The target was a DUF2695 domain-containing protein from Mycobacterium.

Target sequence: MATSSDKERRKQLRDAYKQAEREAGPKLTRIDYEQLEDLLDYLEEQFDEEPCDHSARHAQRWAESRHIAWAGLAPELQEFGGYCDCEIVMNVVPEEVFG

Starting minibinder sequence: SEEEDEERLFKFFLKVLAEEGEDHVDDVKEKFPEKTEEEIMEMMKEIAREIIAILVENGRINMTYDQMKNLLIRVARKLKKKLAAQ

All structures and outcomes were computed rather than measured, with each effect judged by comparing predicted interfaces.

The first mutant carried N58Y, in the binder's second helix, and was predicted to bind worse than the starting design. N58 had nestled among the target's F47, P51, C52 and C86 and hydrogen-bonded to the backbone of C52. With tyrosine, the binder could not be placed reliably. The ring may have been too bulky for a site that suited a small amide.

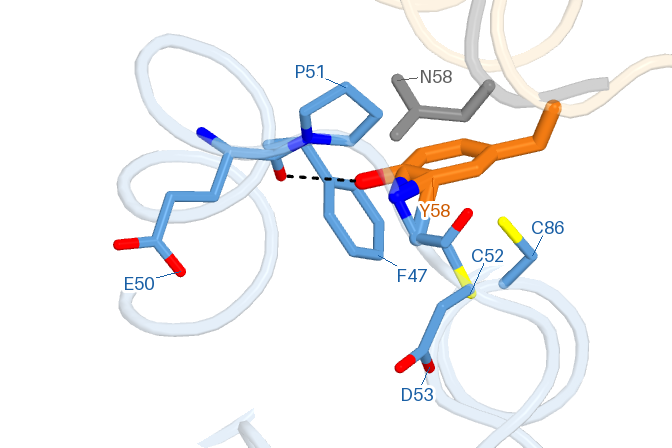
N58Y with the target's F47, P51, C52 and C86; close-ups show the old side chain in gray, the new one in orange and target residues in blue. Each close-up shows one of several predicted models, with close polar atoms joined by dashes; the discussion ignores those that don't recur across predictions.

Next to the running best, still the starting design, the mutant combining D23M in helix 1 and R74W in helix 3 was predicted to bind worse. D23 had formed a salt bridge with the target's R14, while R74 had rested on the target's L40 and paired with its D41 and E44. Both replacements removed a complementary charge, but the mutant's pose was uncertain and neither could be blamed alone.

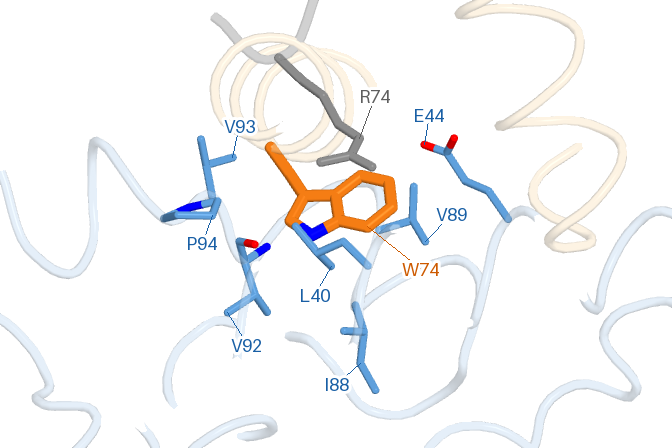
R74W, with the mutant laid onto the earlier design's pose, near the target's L40, E44, V89 and V93.

The next mutant modeled was K81A, in helix 3, and it appeared to impair binding. The lysine had formed salt bridges with the target's E37 and D41, which a short, neutral alanine could not supply. Their loss may have mattered in this early design, although no dependable pose was available to confirm it.

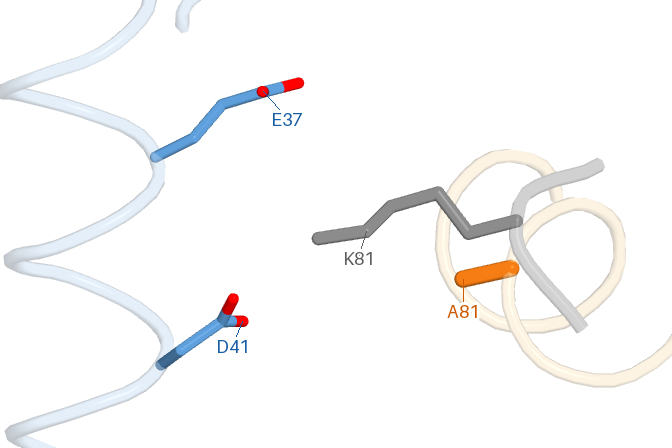
K81A with the target's E37 and D41.

Predicted affinity following E57R, in helix 2, turned out higher, and this mutant became the running best. Neither side chain kept a consistent contact with the target at this stage, so direct contacts did not explain the gain. Exchanging a negative charge for a positive one may have suited the largely acidic binding surface.

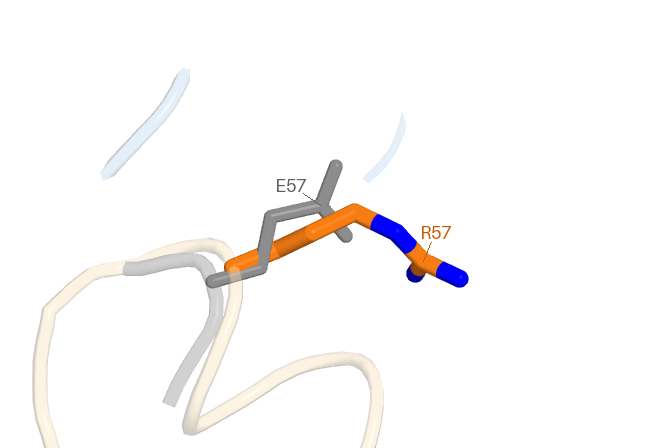
E57R, with no target residue near enough to be drawn.

N70S, in helix 3, amounted to a predicted downgrade from the running best. The asparagine had hydrogen-bonded to the backbone of the target's M90 and leaned against its V93. Serine kept the V93 contact but lost the hydrogen bond, probably because it was too short, and gained nothing in return.

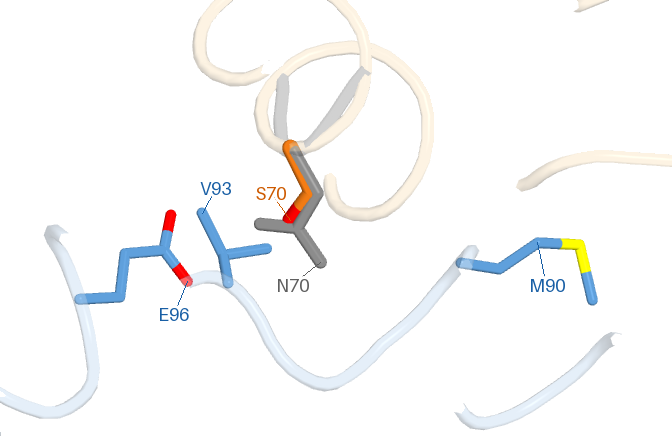
N70S, with the old binder laid onto the new pose, near the target's M90, V93 and E96.

As for the N70K mutant, it was predicted to bind better than the running best and was carried forward. Lysine also gave up the bond to the target's M90 backbone, but it lay along the target's N91, V93 and E96 and formed a salt bridge with E96. The hydrogen bond thus seemed dispensable when a longer, positive side chain offered other interactions.

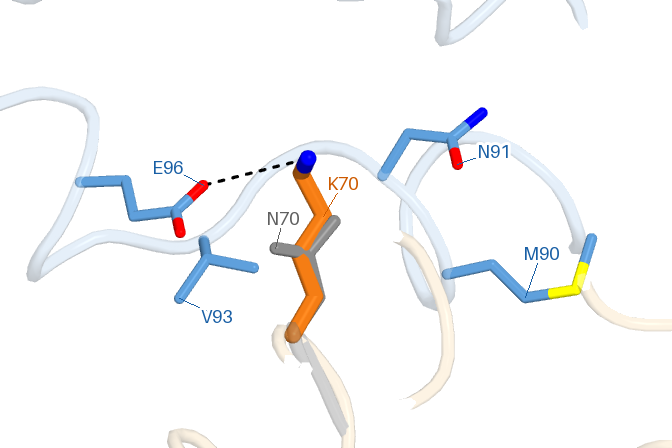
N70K, with the old binder laid onto the new pose, near the target's M90, N91, V93 and E96.

Next to the running best, the I51E mutant was predicted to bind far better, and the replacement was kept. In helix 2, I51 had only grazed the target's E44. The new glutamate put a negative charge near that same acidic residue, which would ordinarily be unfavorable. The contacts did not account for this large gain.

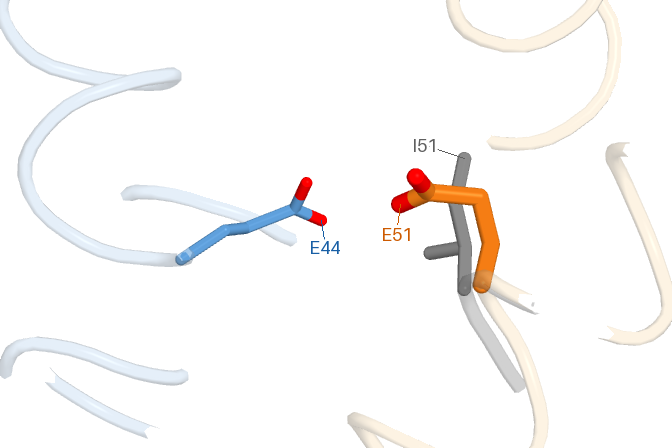
I51E with the target's E44.

Modeled next was I73N, in helix 3, which appeared to impair binding severely. Isoleucine had fitted against the target's V93, E95 and E96, whereas asparagine touched only V93. Elsewhere, the binder's D23 lost contact with the target's K11. A branched hydrophobic side chain probably covered the valine and the carbon stems of the glutamates better than a small polar one could.

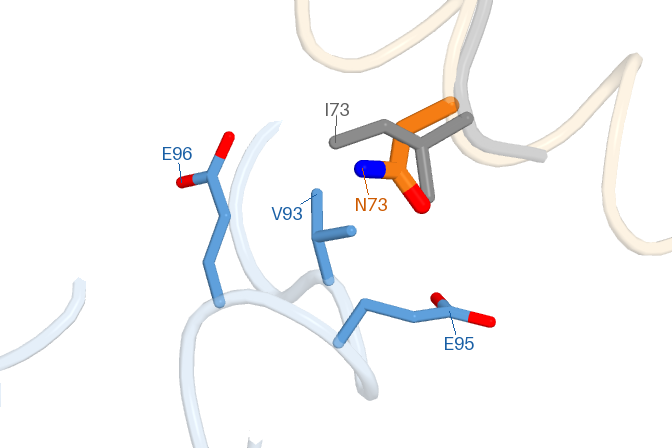
I73N with the target's V93, E95 and E96.

Computed affinity following I73K came out lower than that of the running best. Lysine stayed against the target's V93 and E96 and added a salt bridge to E96, but it no longer touched E95, and the binder's D23 again parted from the target's K11. Taken with I73N, this suggested that hydrophobic fit mattered more here than charge pairing, even between acidic neighbors.

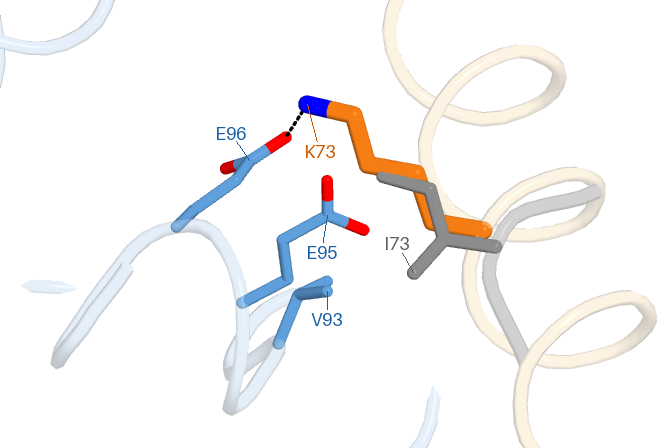
I73K with the target's V93, E95 and E96.

I54M, in helix 2, could be read as a neutral replacement for predicted binding, and the running best stayed as it was. Methionine lay against the target's E44 and F47 just as isoleucine had, although the contact between the binder's D23 and the target's K11 disappeared. Either hydrophobic shape seemed able to cover this patch.

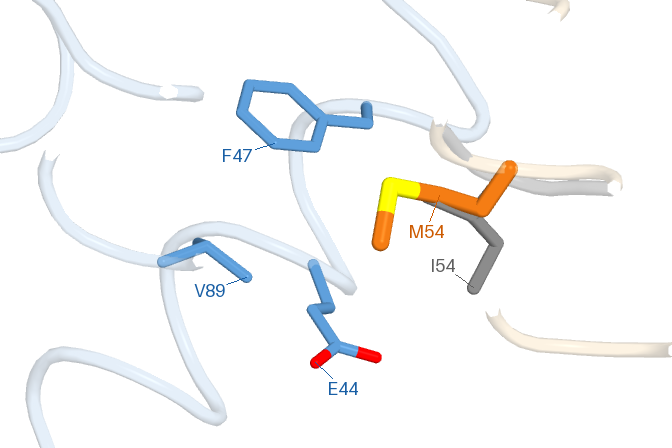
I54M with the target's E44, F47 and V89.

The mutant pairing A53K in helix 2 with M63V in the following loop was predicted to bind better, and both replacements joined the running best. Position 53 had no lasting target contact before or after, and valine lost methionine's faint touch on the target's M90. Elsewhere, the binder's R60 gained a hydrogen bond to the target's H54, its R74 settled against the target's V89, and its N58 left the target's P51. The benefit may have been indirect and could not be assigned to either replacement.

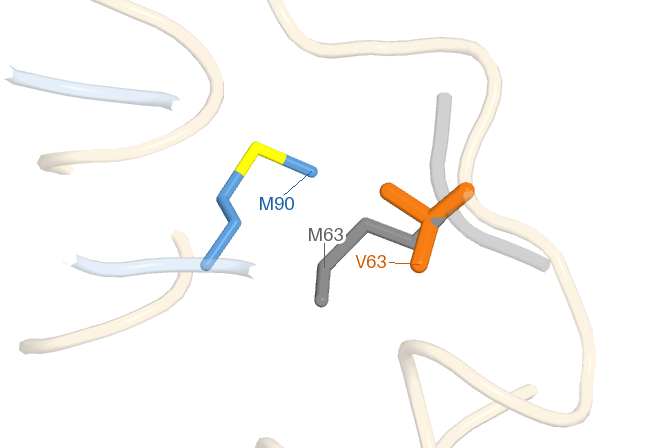
M63V with the target's M90.

Next to the new running best, the Q67S mutant was predicted to bind about equally well, and it was not kept. In helix 3, Q67 had hydrogen-bonded to the target's N91, while the shorter serine found no regular partner. That bond apparently contributed little, as often happens when water can satisfy the same polar groups.

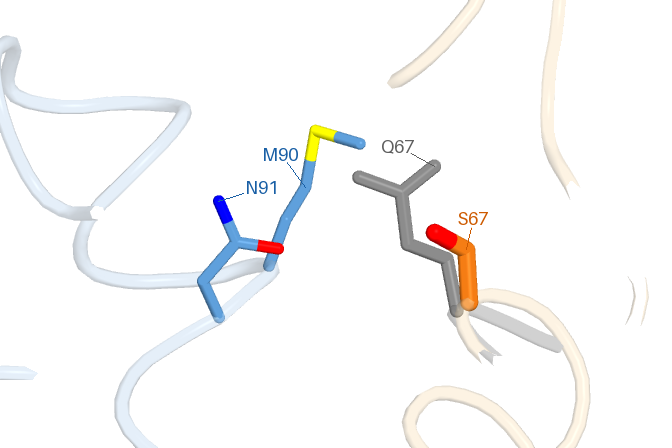
Q67S with the target's M90 and N91.

When K78Y was modeled in helix 3, it appeared to weaken binding greatly. Lysine's salt bridge to the target's E44 became a hydrogen bond from tyrosine, and the binder's R60 lost its bond to the target's H54. A new salt bridge from the binder's E22 to the target's R10 and a contact from its Q67 to the target's M90 did not compensate. A neutral hydroxyl seemed a poor substitute for a positive charge here.

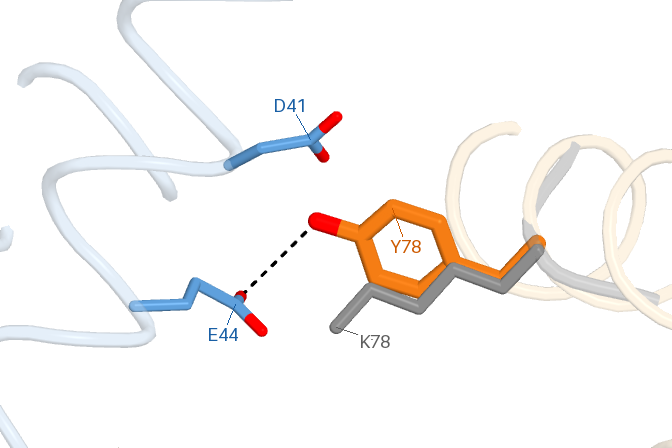
K78Y with the target's D41 and E44.

Expected affinity following E51H turned out lower, so glutamate stayed. Histidine replaced the like-charge pairing with a hydrogen bond to the target's E44. The binder's K78 also gained a salt bridge to the target's D41, and its N58 shifted its packing from the target's C52 to P51. However, the binder's R60 lost its bond to the target's H54 and its packing against E87. Position 51 may have acted through the seating of the whole binder, since its own contacts did not explain the preference.

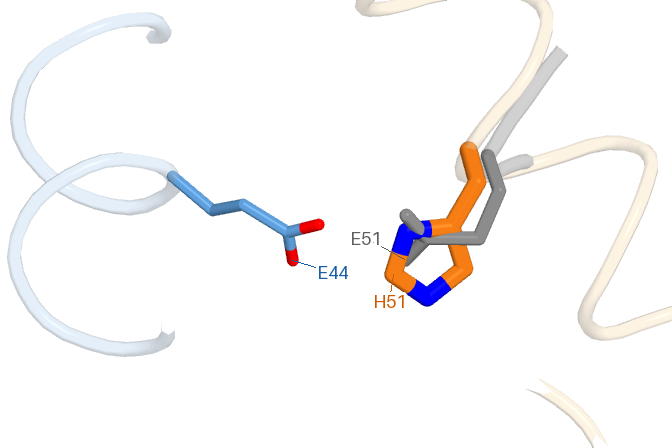
E51H with the target's E44.

K81G counted as a neutral replacement in the predictions and was not carried forward. Glycine lost the salt bridge to the target's D41 and made no stable contact of its own. Alanine had been costly here in the starting design, where K81 also paired with the target's E37. By now that pairing was absent, and the binder may have depended less on this lysine.

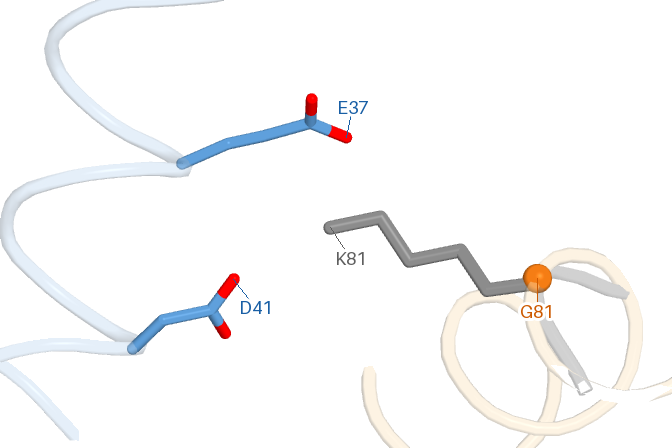
K81G with the target's E37 and D41.

As for the R77F mutant, in helix 3, it was predicted to bind far worse than the running best. Arginine had stretched along the target's E37, P94 and E95, forming salt bridges with both glutamates. Phenylalanine touched the target's Y33 and E37 but could not pair with their acidic surroundings, a likely reason for the drop. The binder's R74 also moved from the target's V89 to L40 and D41, and its R60 lost the bond to the target's H54.

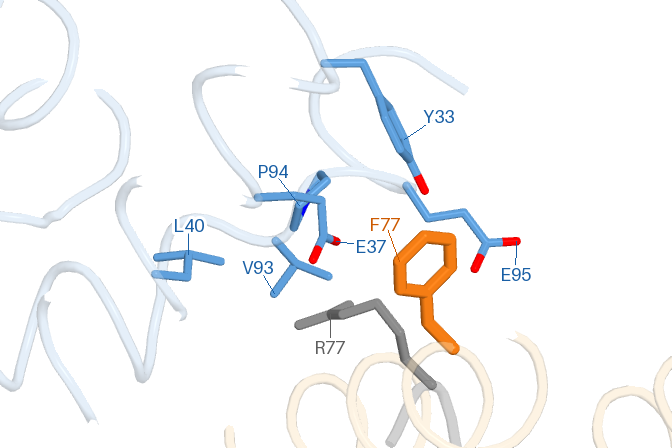
R77F with the target's Y33, E37, P94 and E95.

Next to the running best, the I54K mutant was predicted to bind about as well, and isoleucine was retained. Lysine exchanged packing against the target's F47 for a salt bridge with its E44. Meanwhile, the binder's Q67 gained contact with the target's M90, and its R77 let go of the target's E37. Gains and losses seemed to cancel, and together with I54M this suggested a tolerant position.

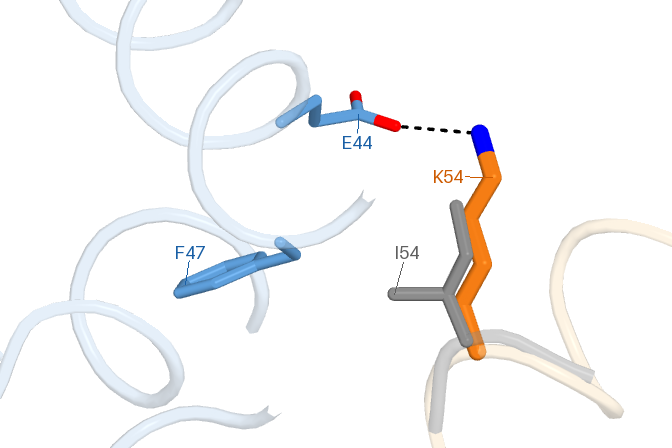
I54K with the target's E44 and F47.

R74W was then modeled on its own, and it appeared to impair binding severely. In the running best, R74 had rested against the target's V89, while the mutant yielded no trustworthy pose. A rigid, bulky ring may have fitted poorly where a flexible, positive side chain had lain near acidic residues. This agreed with the earlier double mutant, although it left the effect of D23M unknown.

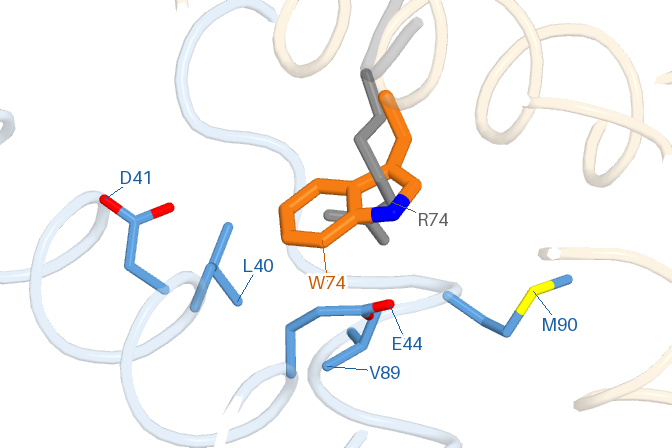
R74W with the target's L40, D41, E44, V89 and M90.

The best design overall carried I51E, A53K, E57R, M63V and N70K. It was predicted to bind far better than the start, with a confidently modeled interface.

Final sequence: SEEEDEERLFKFFLKVLAEEGEDHVDDVKEKFPEKTEEEIMEMMKEIAREEIKILVRNGRINVTYDQMKKLLIRVARKLKKKLAAQ

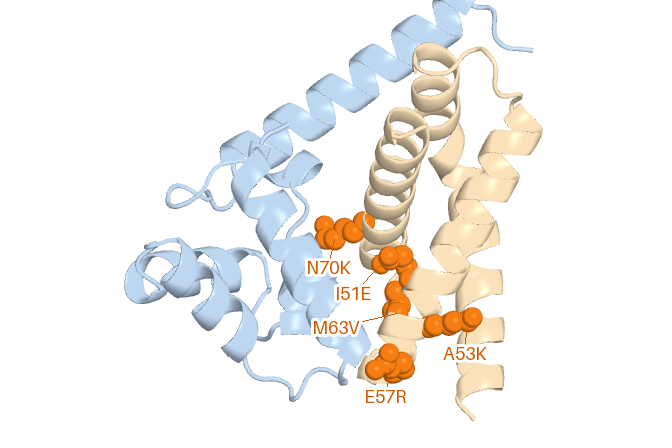
The whole final complex, with the target in pale blue, the binder in pale orange and side chains that differ from the start as orange spheres.

The predictions favored long, positive side chains along the binder's helix 3: K70 facing the target's E96, R77 facing its E37 and E95, K78 facing its E44, and R74 against its V89. Among these, the binder's position 73 did best with hydrophobic isoleucine over the target's V93, E95 and E96. The binder's compact N58 bonded to the target's C52 backbone, and its R60 engaged the target's H54 and E87. In helix 1, the binder's acidic E22, D23 and D26 met the target's basic K7 and R14, although neither they nor R60 were varied alone.

The predictions also favored the binder's E51, for unclear reasons, its R57, which ultimately bonded to the target's F47 backbone, and K53 with V63 as a pair. Binder positions 54 and 67 tolerated the replacements tried, while 81 tolerated losing its lysine only in the later design. The replacements to avoid in the binder were aromatic rings at 58, 74, 77 and 78, asparagine or lysine at 73, serine at 70, and histidine in place of glutamate at 51.